User: The target is the DNA mismatch repair protein MutS from Mycoplasmatota, possibly one domain of it.
Target sequence: MPSLSKGVLMGFQIDLHGKDSIEATAVVENALFSLESSDLYDYVDIVVGNGQGIIRHVALEIIEEQNFSYDFPNPRQAMIRVYKK
Starting antibody, with H: for the heavy chain and L: for the light chain, each numbered sequentially: VH: QVQLVQSGGEVKKPGASVKVSCKASGYGSKDFDISWVRQAPGQGLEWMGWITSSDGETKYAQKVQGRVSMTIDTHTSTANMELRSLRSDDTAVYYCAKLVRHIAGGEVYRIIHVWGQGTTVTVSS VL: DVVMTQSPLSLPVTLGQPASISCRSSQSVEHSDGNSFASWFQQRPGQSPRRLIYKVDIRSSGVPDRFSGSGSGTDFTLKISRVEAEDVGVYYCMQTFQTPYTFGGGTKVEIK

This is the structural model for those sequences.
């Protein structure tokens, strides 16, 4: 890693593995609120379990409804990176 | 849930202008990007352009460049599209569509999320 | 400009049978990181379009799992595994990789 501070993004991770739609909604909404309230973090990574297509859709819909920018940092994994506004 | 509600239909004569509004409701943030798309009777979808709420940046399709203006009022959560010097081939249903942002390689790409109900504009002599 | 070419233009289907719609772009709509910016929309008679699929294969919330998308680069497919009466309408693909954004010409799905 470079020692220059402006090139380093700080993130945290949440894991939706094993959660139902209600639990996943709560965890995602809390994470997005924490991200926007934080002075420390530039993004949150949202990990979704294998075979949890419904849970992935829940997360993406919340992200889109709240107008966050996002990408998929590992296309082979169901991980969503959501950037602070 | 985000909803986009558009202004009512209009009948115009050639050479006139039309302004179509698009109000977002159910919105958790005042930031939003809007694309405008039209559909002539019995035809497919045609992209007209987009506007961002953050700085008012626009991109217009070349076919309407010079005749179209797009604005967003963040206080009212309303996007407006004005099309001037109307011609009969501007008769169409005009849609607003909310965009979301996807980051790839440090660049912003946009994806349509939800559509308004459409506004019919008829241009006839 | 990126041209999006759909086939077929008309698709009569029997209820309960699969349907497949193809969309091809005249140039790649894939970013170097492997993400392709192609979406699919359904327009039922008399309604505004509705997003079914974005980023090639991501199904929107509330869209039944009988709809799926696949492809990459220049070739994209929308599949309906078992067509239902409510699936009648016109389906459009769209690229948002570069401006001007462009749609396919549409595929009319109807029950025969």
Structures and outcomes here are all computed by a structural model; they are likely, but none has been verified by experiment. The starting antibody is the first reference. Tell me whether H:Asp31Asn in CDR-H1 together with H:Val100Ile in CDR-H3 affects how the binder binds the target.

Expert: It seems to: predicted binding weakens, so the reference stays. In the reference, the backbone of H:Asp31 hydrogen-bonds to the target's Asn67, while the H:Val100 side chain packs against the target's Glu64 and Tyr70. The mutant gives no pose reliable enough to show what replaces these contacts. Asn31 loses a negative charge and Ile100 is slightly bulkier than valine; either might matter, and the pair can't be separated.

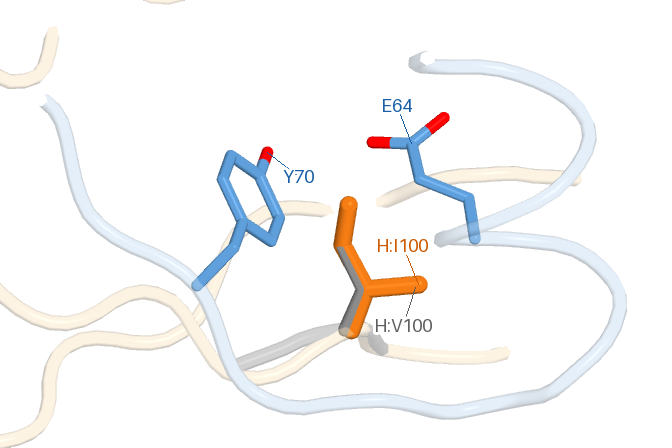
Close-up of H:Val100Ile laid onto the earlier design's pose, with the old side chain gray, the new one orange, and the target's Glu64 and Tyr70 blue. The close-ups each come from a single predicted structure, whose polar contacts are dashed; the text counts only contacts that most of the models share.

User: Does H:Ile103Tyr in CDR-H3, made with L:Ile58Leu in CDR-L2, compromise binding relative to the reference?

Expert: Yes, the model expects weaker binding, and the reference is unchanged. H:Ile103 sits deep in the contact: it packs on the target's Ser69, Asp71 and Tyr83, and its backbone pairs with that of Tyr70. L:Ile58 packs on the target's Phe72. The mutant's pose is too uncertain to read. Tyrosine is larger and more polar than isoleucine, so it may fit poorly at 103, whereas Ile58Leu swaps one greasy side chain for another. That makes position 103 the likelier problem, but this mutant doesn't prove it.

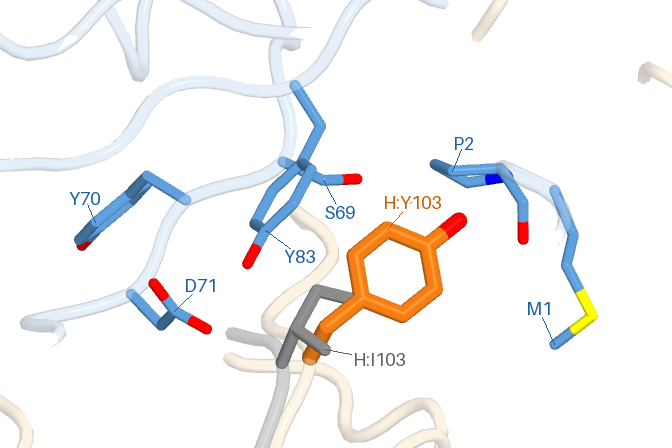
Close-up of H:Ile103Tyr, with the target's Met1, Pro2, Ser69, Tyr70, Asp71 and Tyr83.

User: True or false: a mutant with H:Arg101Lys, H:Ala104Ser and H:His113Gln in CDR-H3, plus L:Thr99Glu in CDR-L3, would outperform the reference in binding the target.

Expert: False; it is predicted to underperform, and the reference stays. H:Arg101 packs on the target's Ser69 and pairs backbone to backbone with Tyr70. H:His113 hydrogen-bonds to the target's Glu61 and packs on Glu64 and Glu65. H:Ala104 and L:Thr99 have no steady target contact. The model can't place the mutant with confidence. One possible reason is that Glu99 adds negative charge to a binder facing several target glutamates, but with four substitutions at once, none can be blamed.

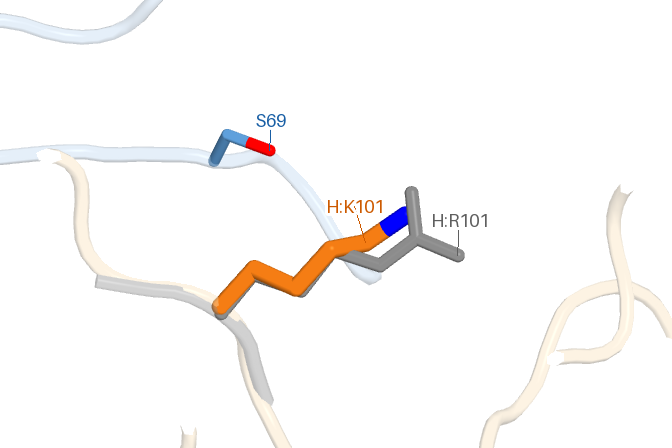
Close-up of H:Arg101Lys, with the target's Ser69.

User: Is this binder a worse binder after H:Lys98Leu, in CDR-H3, than the reference is?

Expert: Yes, it is predicted to bind worse, and here a single substitution carries the whole effect. The reference stays. The H:Lys98 side chain hydrogen-bonds to the backbone of the target's Glu64 and to Asn67. The mutant has no dependable pose, but leucine has neither a charge nor a hydrogen-bonding group, so it can't replace those bonds. That is probably why it loses.

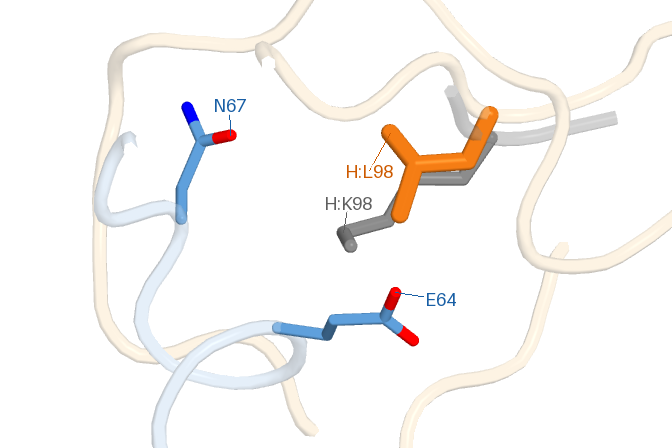
Close-up of H:Lys98Leu, with the target's Glu64 and Asn67.

User: Any binding penalty from H:Phe32Trp in CDR-H1 combined with H:Ile103Leu in CDR-H3?

Expert: Yes, a predicted penalty, so the reference stays. H:Phe32 only grazes the target's Asn67. H:Ile103 does much more, packing on Ser69, Asp71 and Tyr83 and pairing with the Tyr70 backbone. Again, the mutant's new contacts can't be read with any trust. Leucine is as greasy as isoleucine but differently shaped, so position 103 may be particular about shape as well as polarity. The larger tryptophan at 32 could equally be responsible.

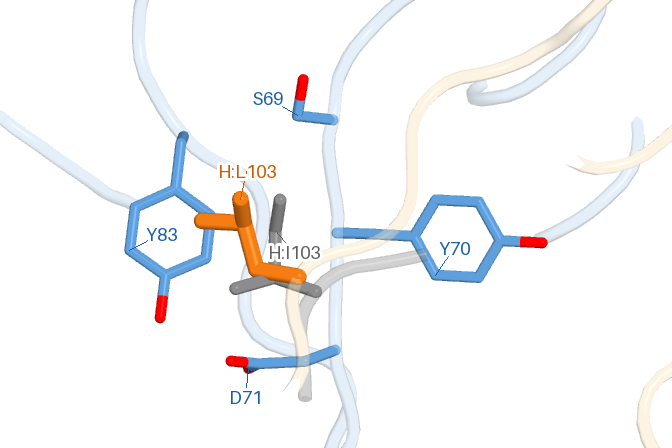
Close-up of H:Ile103Leu, with the target's Ser69, Tyr70, Asp71 and Tyr83.

User: Does the H:Val100Gln mutant, changed only at that CDR-H3 position, lose or gain predicted affinity relative to the reference?

Expert: It loses predicted affinity, and the reference holds. H:Val100 packs on the target's Glu64 and Tyr70. The model offers no clear view of Gln100, but the likely reason is polarity: glutamine replaces a compact, greasy side chain beside the tyrosine ring with a longer, polar one.

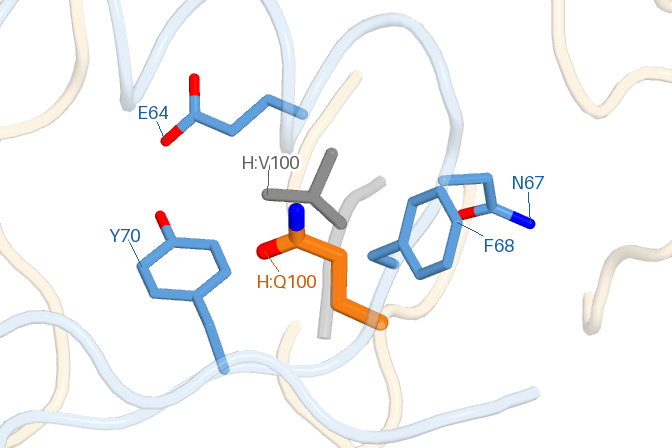
Close-up of H:Val100Gln, with the target's Glu64, Asn67, Phe68 and Tyr70.

User: Tell me whether H:Tyr27Asn in CDR-H1 with H:His102Tyr in CDR-H3 affects how the binder binds the target.

Expert: It seems to: predicted binding improves by a large margin, and this mutant becomes the new reference. H:His102 hydrogen-bonds to the backbone of the target's Tyr70 and packs on Asp71 and Phe72. Tyr102 packs on all three residues and hydrogen-bonds to the Phe72 backbone instead. Position 27 is peripheral, moving from a slight touch on Asn67 to one on Glu65. Nearby, H:Ser29 gains contacts with Gln66 and H:Asp31 a hydrogen bond to Asn67, although L:Arg51 loses its salt bridge with Glu64. Tyrosine's larger aromatic side chain plausibly helps, but the two substitutions aren't separated.

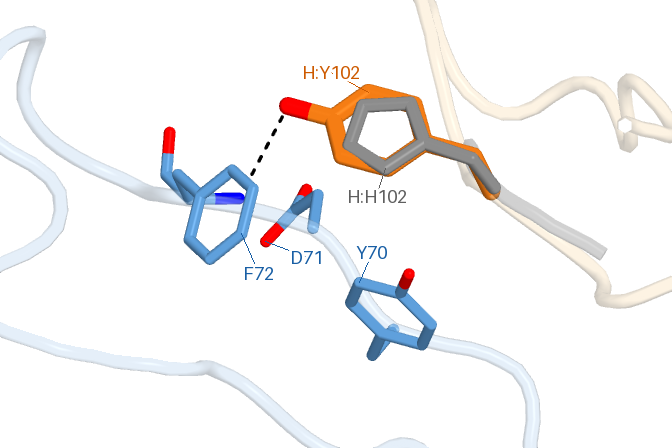
Close-up of H:His102Tyr, with the target's Tyr70, Asp71 and Phe72.

User: Does H:Asn27Tyr, which restores the starting residue, compromise binding relative to the new reference when combined with L:Ser61Leu in CDR-L2?

Expert: Yes, severely, by the model's estimate; the reference stays. L:Ser61 packs on the target's His57, and Leu61 reaches both His57 and Glu61, so the light chain loses nothing obvious there. Tyr27 makes only slight contacts, with Glu29, Glu65 and Gln66. The losses lie on the heavy chain: the H:Gln1 backbone bond to Glu65, the H:Ser29 bond to the Gln66 backbone, and H:Asp31's packing on Asn67. This hints at Tyr27 as the culprit, without isolating it.

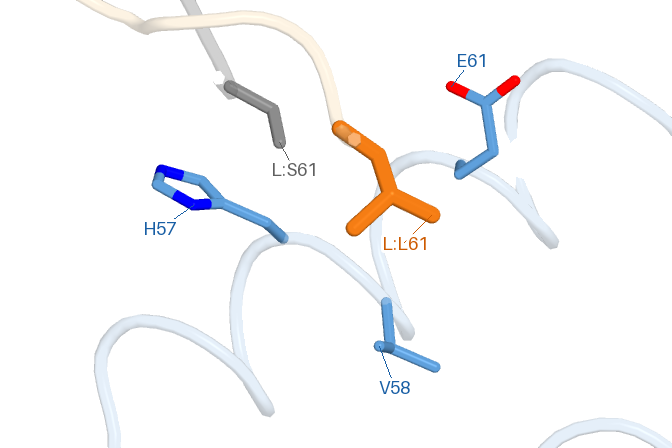
Close-up of L:Ser61Leu, with the target's His57, Val58 and Glu61.

User: True or false: a mutant with H:Ala104Ser, L:Ile58Leu, L:Ser61Leu and L:Thr99Tyr would outperform the reference.

Expert: True; it is predicted to bind better and becomes the new reference. Yet the contacts hardly change. Leu58 still packs on the target's Phe72 and Gln77, as isoleucine did, and Leu61 still packs on His57, as serine did. Positions H:104 and L:99 have no steady target contact before or after. The contacts therefore don't explain the gain, and it belongs to the group of four. It does show that Leu61 can sit in a stronger predicted binder.

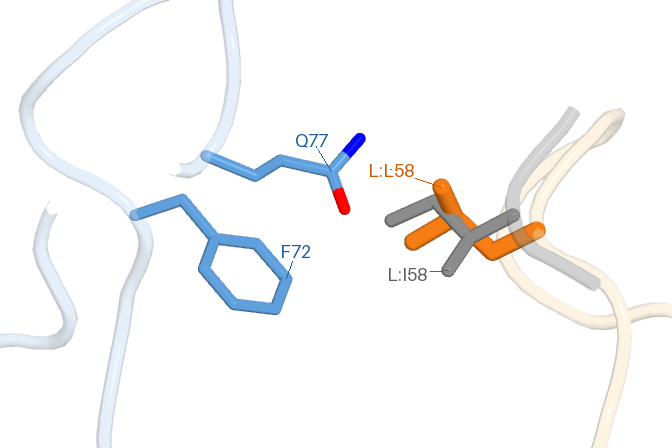
Close-up of L:Ile58Leu, with the target's Phe72 and Gln77.

User: Is the binder worse than the reference after H:Arg101Ile, H:Tyr102Leu and H:Val108Tyr in CDR-H3, plus L:Leu58Gln in CDR-L2?

Expert: Yes, far worse by prediction, and the reference stays. H:Arg101 hydrogen-bonds to the Asn67 backbone, packs on Ser69 and pairs with the Tyr70 backbone. H:Tyr102 covers Tyr70, Asp71 and Phe72 and bonds to the Phe72 backbone. H:Val108 barely meets Ser69, and L:Leu58 packs on Phe72 and Gln77. The mutant's own contacts remain unclear. Leu102 lacks both the aromatic ring and the hydrogen-bonding group of tyrosine, a plausible cause among four candidates.

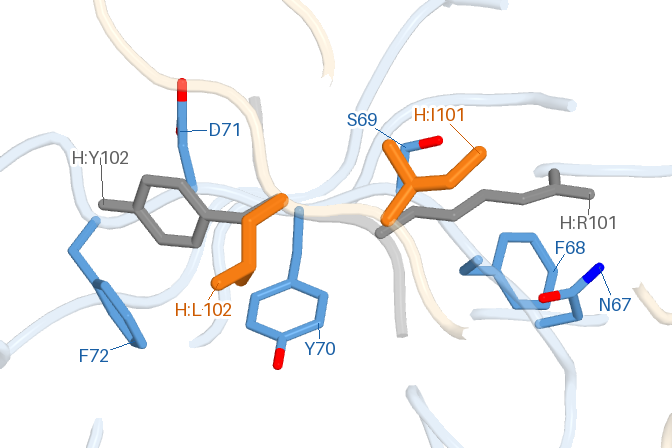
Close-up of H:Arg101Ile and H:Tyr102Leu, with the target's Asn67, Phe68, Ser69, Tyr70, Asp71 and Phe72.

User: Any binding penalty from H:Asn27Tyr with H:Tyr102His, which puts both starting residues back?

Expert: Yes, a large predicted penalty; the reference is kept. H:Asn27 just brushes Glu65, while H:Tyr102 packs on Tyr70, Asp71 and Phe72 and bonds to the Phe72 backbone. No trustworthy pose shows what the restored residues do. The result mirrors the large gain when the opposite pair went in. Histidine's smaller ring may cover less of the target, but the pair has again moved together.

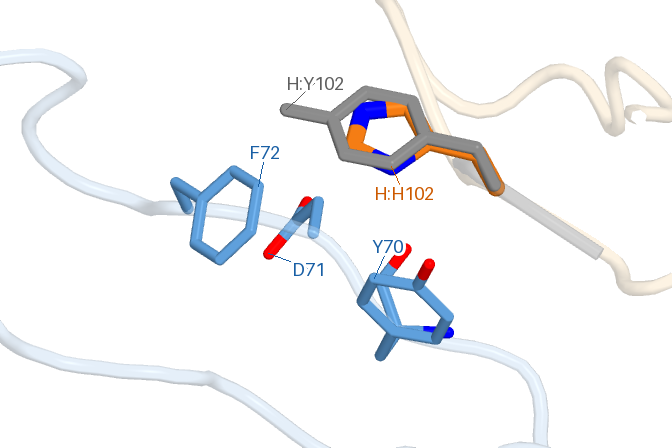
Close-up of H:Tyr102His, with the target's Tyr70, Asp71 and Phe72.

User: Does H:Leu99Pro, alone in CDR-H3, lose or gain predicted affinity?

Expert: It gains predicted affinity, and the mutant becomes the new reference. H:Leu99 barely meets the target's Asn67, and Pro99 has no steady target contact at all. Among its neighbors, H:Val100 gains packing on Tyr70 while H:Ile103 gives up packing on Asp71. That mixed exchange doesn't clearly explain the improvement, though the credit does belong to this one substitution.

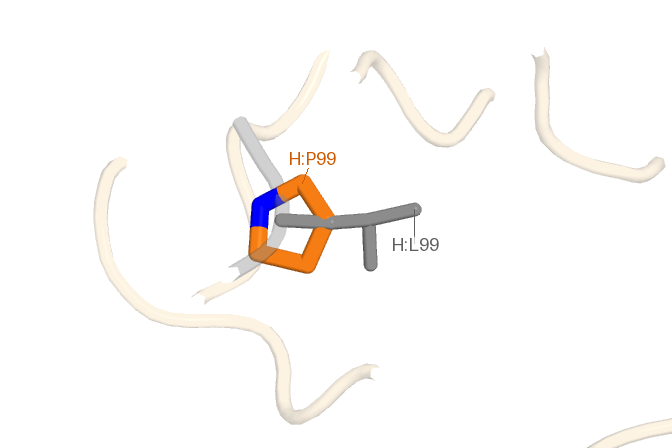
Close-up of H:Leu99Pro, where no target residue is close enough to be drawn.

User: Tell me whether H:Arg101Trp with H:Tyr102Leu affects how the binder binds the target.

Expert: It seems to: predicted binding weakens greatly, and the reference stays. H:Arg101 now packs on Asn67 and Ser69 and keeps its backbone pairing with Tyr70; H:Tyr102 retains its contacts with Tyr70, Asp71 and Phe72. The model leaves the replacements' contacts unresolved. Trp101 removes a positive charge and Leu102 removes an aromatic ring, so either could contribute.

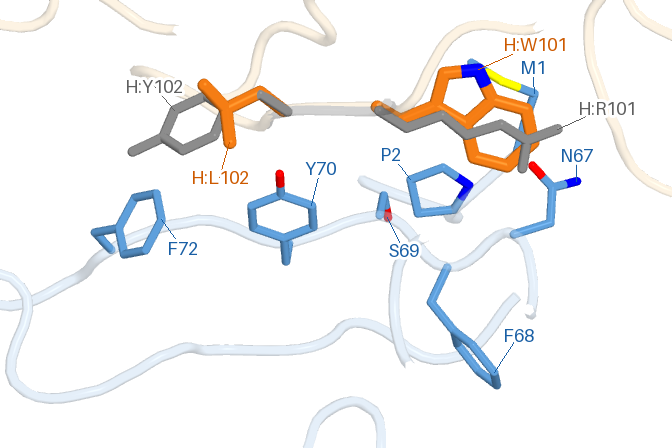
Close-up of H:Arg101Trp and H:Tyr102Leu, with the target's Met1, Pro2, Asn67, Phe68, Ser69, Tyr70 and Phe72.

User: Does H:Asn27Tyr with H:Lys98Ser compromise binding relative to the reference?

Expert: Yes, the prediction is weaker binding, and the reference stands. Tyr27 packs on the target's Glu65, more than Asn27 managed. Ser98, however, has no steady contact where the H:Lys98 side chain had bonded to the Glu64 backbone, and H:His113 also loses its bond to Glu64. Serine is short and uncharged, so it probably can't do lysine's job, though Tyr27 may share the blame.

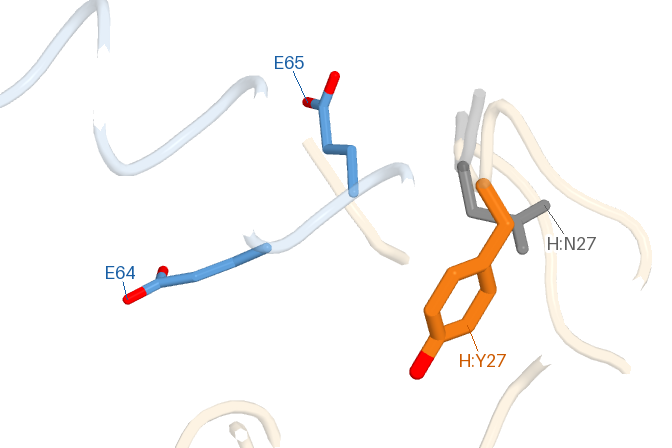
Close-up of H:Asn27Tyr, with the target's Glu64 and Glu65.

User: True or false: H:Arg101Lys, now on its own, would outperform the reference.

Expert: False; the two are predicted to tie, so the reference stays. Lys101 keeps the packing on Asn67 and Ser69 and the backbone pairing with Tyr70, and its side chain adds a bond to the Asn67 backbone. Against that, H:Ser29 loses its packing on Gln66. Both side chains are long and positively charged, which likely explains the similarity.

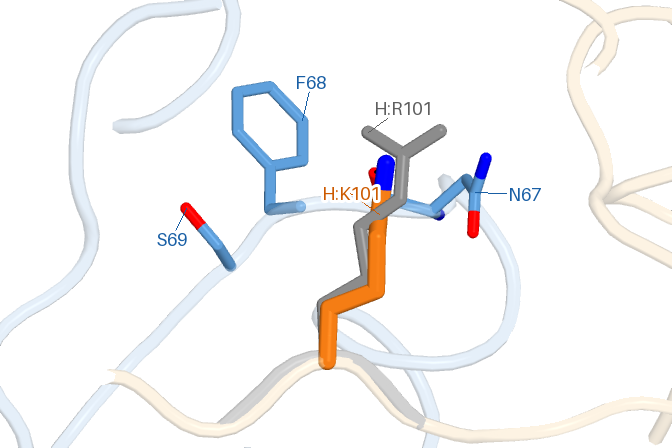
Close-up of H:Arg101Lys, with the target's Asn67, Phe68 and Ser69.

User: Which design is the overall best, and what does this target want from a binder?

Expert: The best is the last reference, the one that gained H:Leu99Pro, and it is predicted to bind far better than the starting antibody.
Final sequence: VH: QVQLVQSGGEVKKPGASVKVSCKASGNGSKDFDISWVRQAPGQGLEWMGWITSSDGETKYAQKVQGRVSMTIDTHTSTANMELRSLRSDDTAVYYCAKPVRYISGGEVYRIIHVWGQGTTVTVSS VL: DVVMTQSPLSLPVTLGQPASISCRSSQSVEHSDGNSFASWFQQRPGQSPRRLIYKVDLRSLGVPDRFSGSGSGTDFTLKISRVEAEDVGVYYCMQTFQYPYTFGGGTKVEIK

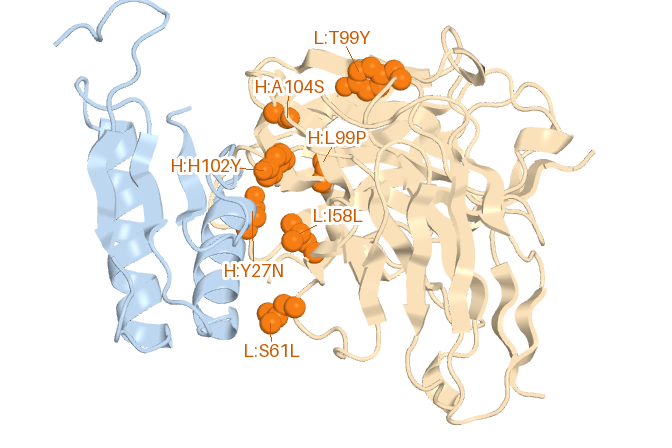
The whole final complex, target pale blue and binder pale orange, with the side chains that differ from the start as orange spheres.

The predictions favor a CDR-H3 that lies along the target's loop from Asn67 to Phe72. At H:102 they favor tyrosine, which packs on Tyr70, Asp71 and Phe72; histidine and leucine both appear in much weaker mutants, though always with partners. H:Ile103 is best kept, since tyrosine and leucine each came in losing pairs. H:Val100 should stay small and greasy: glutamine alone weakens predicted binding. H:98 wants lysine beside Glu64, as leucine alone fails and serine fails in a pair. H:101 suits a long, positive side chain, with arginine and lysine equal in the final setting.

Around that core, asparagine looks better than tyrosine at H:27, although every test there included another change. H:Asp31 bonds to Asn67 and forms a salt bridge with Lys85, so its negative charge seems worth keeping. On the light chain, leucines at L:58 and L:61 suit Phe72, Gln77 and His57, but they arrived within a group of four. Proline at H:99 helps without touching the target, a reminder that contacts alone don't account for every predicted gain.